A phenylalanine in a loop, next to a helix bearing both greasy and polar side chains, marked the binding site on the target, a nitroreductase TM1586 domain-containing protein from Lachnospiraceae. The binder was a nanobody. All structures and outcomes here were computed, and no measurement of affinity supports them.

Target sequence: MVFSKKIYLSPDIKKDYRKYMRSLKMNKSGFLLYLVVFLEGENSLSLVHNSIFLNNYRKSDALIVGLALGKKAGINLIGNIVEDTYKKRNDFEYYSFFKSEEA

Starting nanobody: QVQLQESGGGLVQAGGSLRLSCTTSGLTFSLYILSWFRQAPGEEREFVGAIFSSGSFTDYADSVKGRFTISRDNAKNTFYLQMNSLKTEDTAVYYCAARPPSAGRPRTGYDYWGQGTQVTVSS

Here is the predicted structure of the unmutated complex.
Amino acid sequence: MVFSKKIYLSPDIKKDYRKYMRSLKMNKSGFLLYLVVFLEGENSLSLVHNSIFLNNYRKSDALIVGLALGKKAGINLIGNIVEDTYKKRNDFEYYSFFKSEEA
Amino acid sequence: QVQLQESGGGLVQAGGSLRLSCTTSGLTFSLYILSWFRQAPGEEREFVGAIFSSGSFTDYADSVKGRFTISRDNAKNTFYLQMNSLKTEDTAVYYCAARPPSAGRPRTGYDYWGQGTQVTVSS
């Protein structure tokens, strides 16, 4: 699993960050944990439930850019990423936004 | 099937006002970034403005700032372009466009477009 240095977190995730990180690293599902992932090969953001991520994306080129409790909070994180990318770059080039911050 | 349809175009005197509507179907409207573009004959298509999924963030081309306002009504799956203090230079075909937030693209990379509505500003 690869986590962005510029990771977006919903407020309730911030309060218990280590708990949710431990759960992901131990391949545990069953929380309302959603991940915002950047898929480098598709140049796209996706909102993925943690069970789907662990089953389908763990081996992929996915960069984890957000963690949220609940789907609605995850959608809000995507909105924040989009607005921040546009404000900083005047485009929707998420790869450049996150990769320039990784450098 | 995603569809966007502009309405409200027409002939208006310089200094006048006009409100365009874009009605959408087949998409989850509240998630999309919604924009207006325009194209005059023989010109490149030009960004006019955008309203983001939050509804609170908007951006406008410098040529229309202070005169044009974009708003959205999620209950009606419709967004609007209010055009005030119109100039002859605003004469163009106006297009609405929508994109999901997910795709990484240039500023003009929109997935869905309307057919266009003519706005003509006479002196």

Numbering runs sequentially along each chain, without an antibody scheme. In the starting model, the nanobody's CDR1 touched the target's I75, V82 and F92, CDR2 covered the helix around E83 and Y86, and CDR3 hydrogen-bonded through its backbone to N43, L45, F92 and Y94. Each trial altered the parent sequence, the best design up to that point, and was compared with it. Substitutions always refer to the nanobody.

G104→A, in CDR3, underperformed in silico. The glycine backbone had hydrogen-bonded to the target's strand residue N43, and with alanine the complex could not be modelled reliably. Glycine fits tight spaces and adopts unusual backbone angles, so even a methyl group may have been too much.

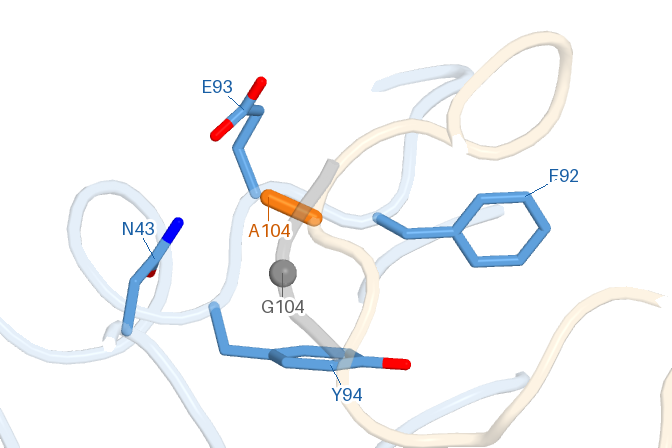
G104→A overlaid on the parent pose near N43, F92 and Y94, with the old residue gray, the new one orange and target residues blue. The close-ups each come from a single predicted structure, whose polar contacts are dashed; the discussion ignores those that don't recur across predictions.

The predicted effect of L31→I/G104→Y was strongly negative. L31, in CDR1, had rested against the target's I75, and the variant had no trustworthy placement. A ring in place of glycine was a plausible cause, although the leucine's share could not be separated.

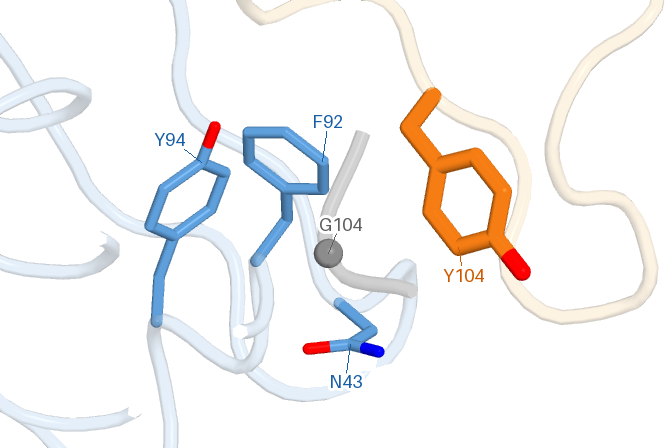
G104→Y overlaid on the parent pose near target N43, F92 and Y94.

S54→I/D59→P/Y110→W underperformed in silico. In CDR2, S54 had hydrogen-bonded to the target's E83 and D59 to its Y86, while Y110 in CDR3 had no lasting contact. Neither isoleucine nor proline could supply those side-chain bonds, but no dependable pose emerged to show which substitution mattered.

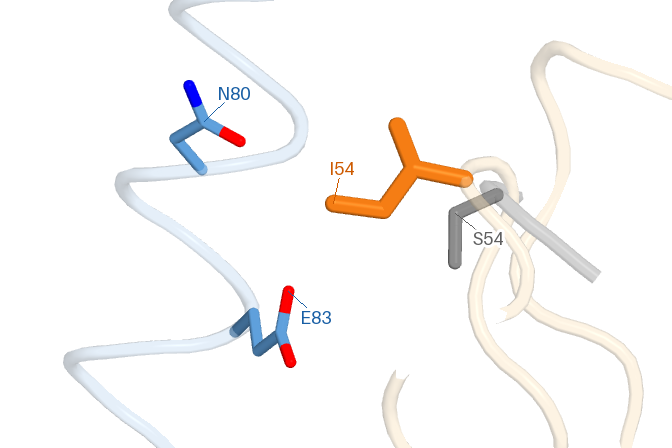
S54→I beside target N80 and E83.

L31→I/F52→K fell far below the parent in silico. The CDR2 ring of F52 had lain among the target's V82, E83, Y86 and F92, and the variant's position was uncertain. Burying a charged lysine there would probably be costly, though L31→I was again a possible contributor.

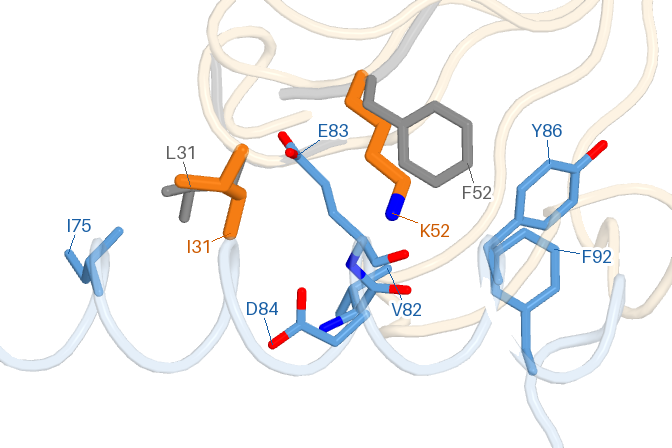
L31→I/F52→K overlaid on the parent pose near target I75, V82, Y86 and F92.

G104→D had a large negative predicted effect. Once more, a parent bonded to the target's N43 gave way to a complex that could not be placed with confidence. Aspartate added charge as well as bulk where, to judge from alanine, any side chain was unwelcome.

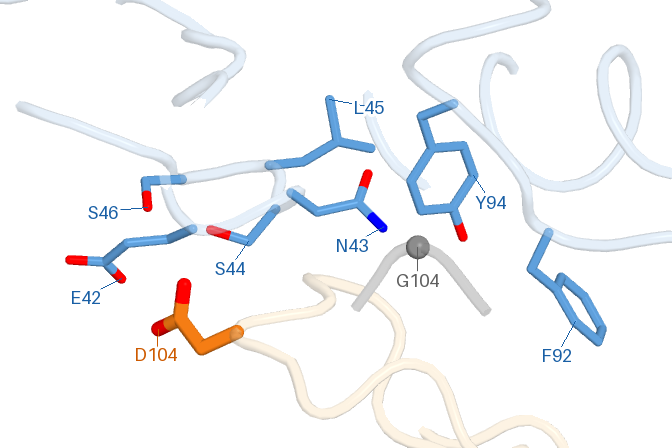
G104→D overlaid on the parent pose near target N43, F92 and Y94.

S102→T/A103→R, in CDR3, outperformed the parent by a wide margin in silico and replaced it. T102 gave up serine's backbone bond to the target's L45, instead touching N43 and bonding to Y94. Where alanine had only grazed the target, R103 lay along N43, E93 and Y94, formed a salt bridge with E93 and took over the backbone pairing with N43 from G104, which now paired with F92. Both substitutions added contact surface, and neither could be credited alone.

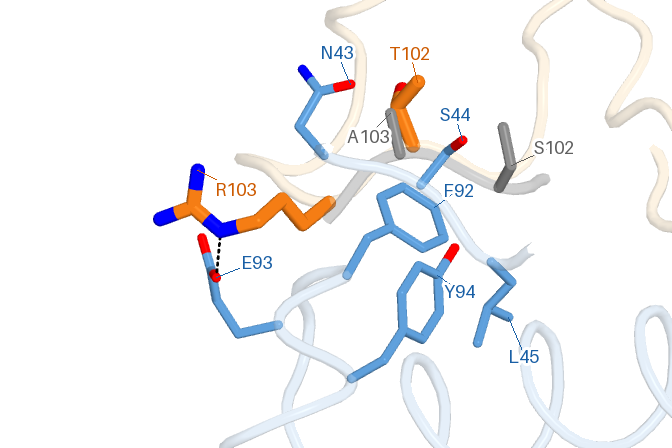
S102→T/A103→R among target N43, L45, E93 and Y94.

For R99→P/R105→Y, both in CDR3, the predicted effect was negative. Proline lost the contact R99 had made with the target's F92, while Y105 gained a backbone bond to Y94. The nanobody shifted, bringing its Y32 onto the target helix and pulling L31 and I33 away. The new contacts apparently did not repay the losses.

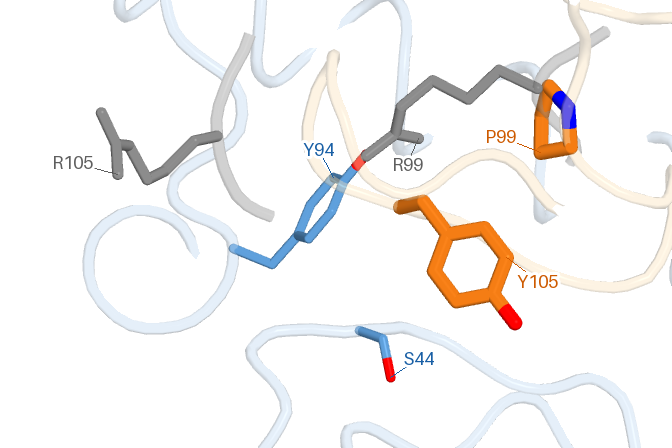
R99→P/R105→Y near target S44 and Y94, with the parent overlaid on the new pose.

P101→S, also in CDR3, outperformed in silico and was carried forward. Proline had touched the target's I78, whereas serine touched V82 and made a backbone bond to Y94. Next door, T102 paired its backbone with L45 and settled against L45 and I78, although R103 lost its pairing with N43. Removing the rigid ring may have let the loop seat its threonine better.

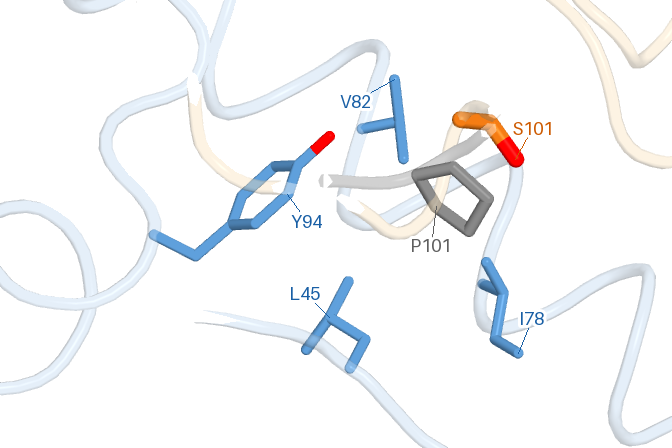
P101→S among target L45, I78, V82 and Y94.

R99→Q/T102→S underperformed badly in silico. Glutamine did not hold the target's F92, and serine only brushed L45 and I78, without the backbone bond. The pose moved, and the nanobody's F52 left E83 and Y86. Either the shorter reach at 99 or the missing methyl at 102 could have loosened the fit.

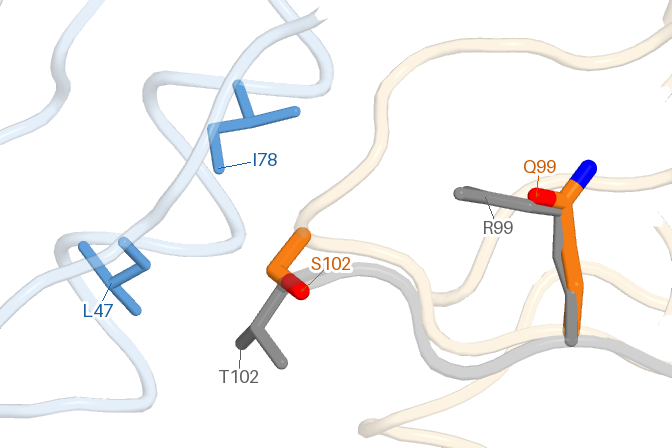
R99→Q/T102→S near target L47 and I78, with the parent overlaid on the new pose.

The predicted effect of G104→W was sharply negative. In this parent, the glycine again bonded to the target's N43. Tryptophan traded those bonds for contact with F92 and Y94, while the nanobody's R99 and R105 lost F92 and its R107 no longer leaned on Y86. The indole seemed to win its place by displacing its neighbours.

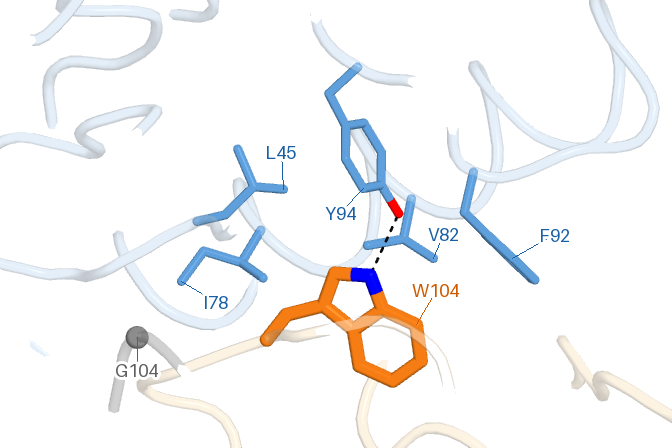
G104→W near target V82, F92 and Y94, with the parent overlaid on the new pose.

S101→Y/T102→S/Y110→S greatly underperformed in silico. Y101 spread over the target's I78, G79 and V82 and kept the bond to Y94, and position 110 stayed out of contact. S102 retained the backbone pairing with L45 but lost threonine's packing against L45 and I78, and G104 shed a bond to N43. T102→S had again accompanied a steep decline, suggesting a role for the methyl without isolating it.

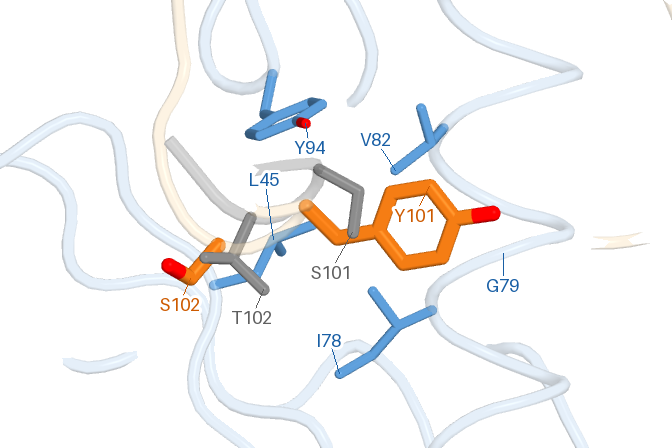
S101→Y/T102→S beside target L45, I78, V82 and Y94.

R107→K, in CDR3, had an essentially neutral predicted effect, and the parent was kept. Lysine reproduced arginine's hydrogen bonds and packing with the target's Y86 and N90, though S101 slipped off V82. Either long, basic side chain appeared able to serve.

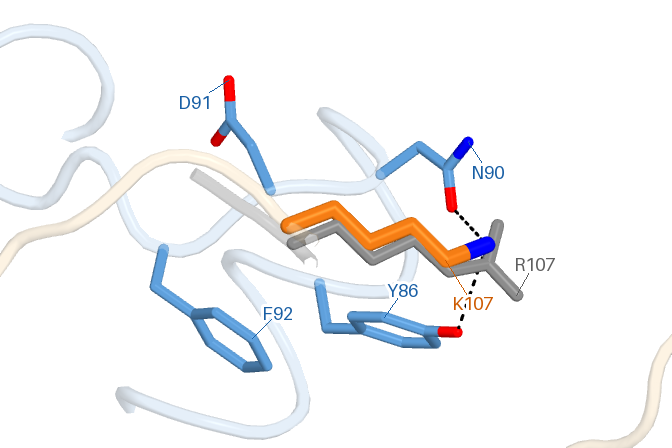
R107→K beside target Y86 and N90.

With R99→Y, the design underperformed in silico. Tyrosine still touched the target's F92, but the nanobody's R107 lost its packing against Y86. Contact with F92 alone was seemingly insufficient, and the small change in contacts did not fully explain the decline.

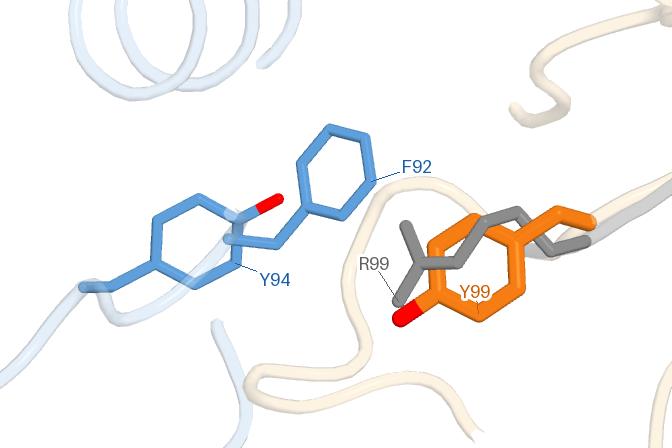
R99→Y beside target F92 and Y94.

F57→N, in CDR2, had a markedly negative predicted effect. Phenylalanine had stretched across the target's E83, Y86 and K87, whereas asparagine reached only E83, to which it hydrogen-bonded. Even charged residues offer nonpolar stems to a ring, and the new bond probably could not replace that broad cover.

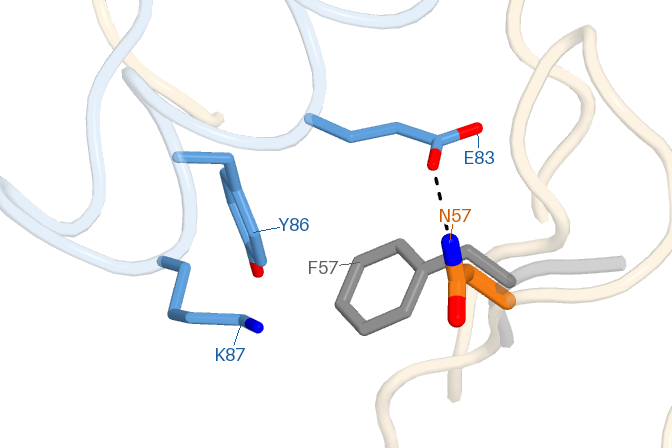
F57→N beside target E83, Y86 and K87.

S30→W/R103→W/R105→K underperformed in silico. In CDR1, W30 pressed on the target's I75, which serine had merely skimmed, but L31 lost that contact. R103 by now touched the target only lightly, as did its replacement, and K105 preserved the backbone bond to F92. The exchange at I75 was the clearest difference, though not an established cause.

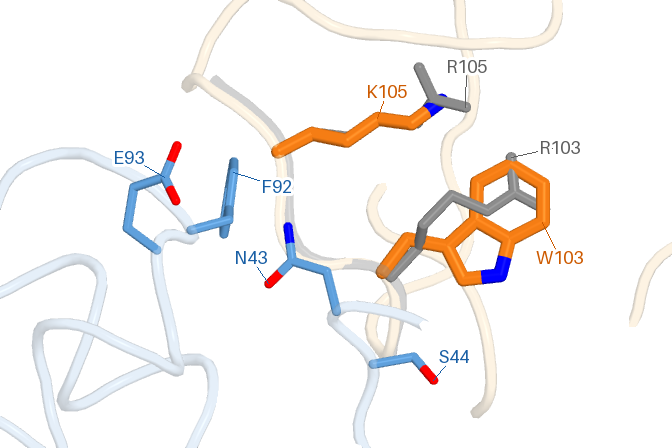
R103→W/R105→K near target N43, F92 and E93.

S30→N/D59→S/R107→D performed about level with the parent in silico and was not adopted. N30 stayed marginal, S59 touched the target's Y86 without a hydrogen bond, and D107 gave up Y86 and N90. Meanwhile the nanobody's R105 gained a backbone bond to E93 and its T108 reached F92. The lost bonds were either dispensable or offset by these gains.

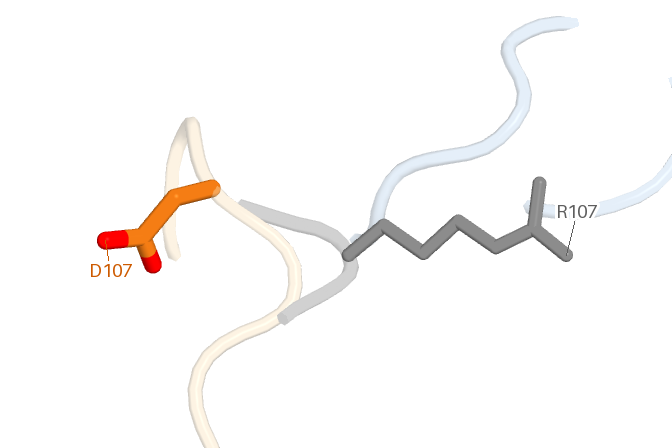
R107→D with the parent overlaid on the new pose and no target residue near enough to draw.

The predicted effect of S53→P/R99→K/G104→L was heavily negative. S53 in CDR2 had scarcely met the target's G79, R99 had touched F92 and G104 had bonded to N43. No reliable complex was obtained. The loss of glycine fitted earlier results, but the other substitutions might also have contributed.

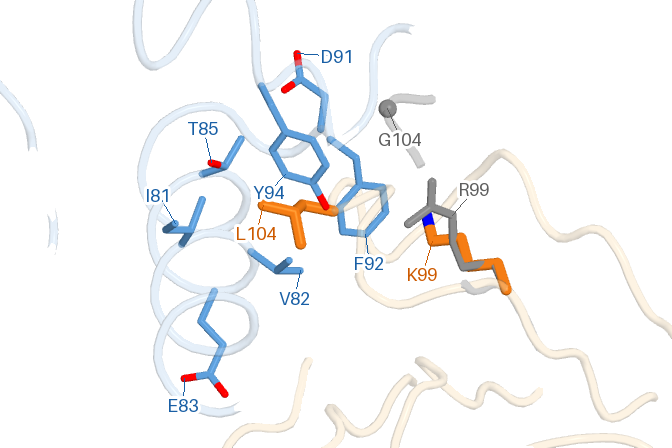
R99→K/G104→L overlaid on the parent pose near target V82, F92 and Y94.

R105→D/R107→K/T108→K, all in CDR3, outperformed in silico and became the parent. D105 kept the backbone bond to the target's F92 despite the reversed charge, and P106 gained contact with E93. K107 let go of Y86 and N90, while K108, where threonine had made no lasting contact, hydrogen-bonded to N90 and lay along N90, D91 and F92. Lysine's reach toward this acidic loop offered a plausible explanation, though K108 was never tested alone.

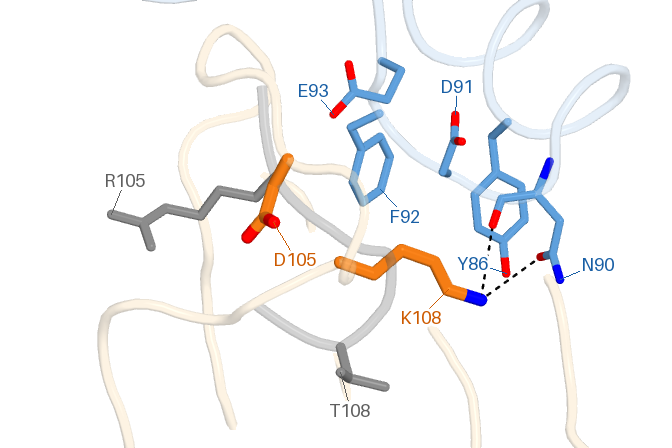
R105→D/T108→K beside target N90, D91, F92 and E93.

That design was the best overall and far outperformed the start in silico, with a confidently predicted interface. It carried P101→S/S102→T/A103→R/R105→D/R107→K/T108→K.

Final nanobody: QVQLQESGGGLVQAGGSLRLSCTTSGLTFSLYILSWFRQAPGEEREFVGAIFSSGSFTDYADSVKGRFTISRDNAKNTFYLQMNSLKTEDTAVYYCAARPSTRGDPKKGYDYWGQGTQVTVSS

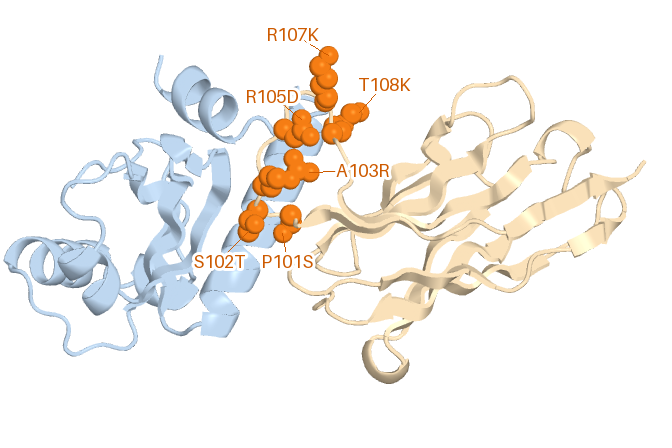
The final complex, with the target pale blue, the nanobody pale orange and the changed side chains as orange spheres.

The predictions favored a binder that covered the target's helix with aromatic rings and followed the adjacent strand and loop with its backbone. On the helix, that meant phenylalanine at 57 over E83, Y86 and K87, and probably at 52 over V82 and F92 as well. In CDR3 they favored serine at 101, threonine at 102 against L45 and I78, glycine at 104 beside N43, and arginine at 99 against F92. Lysine at 108 suited the N90 loop in the best design, while 105 and 107 tolerated either charge in some combinations. The changes to avoid were any side chain at 104, a small polar residue at 57, replacement of R99 and, less certainly, serine at 102 or lysine at 52.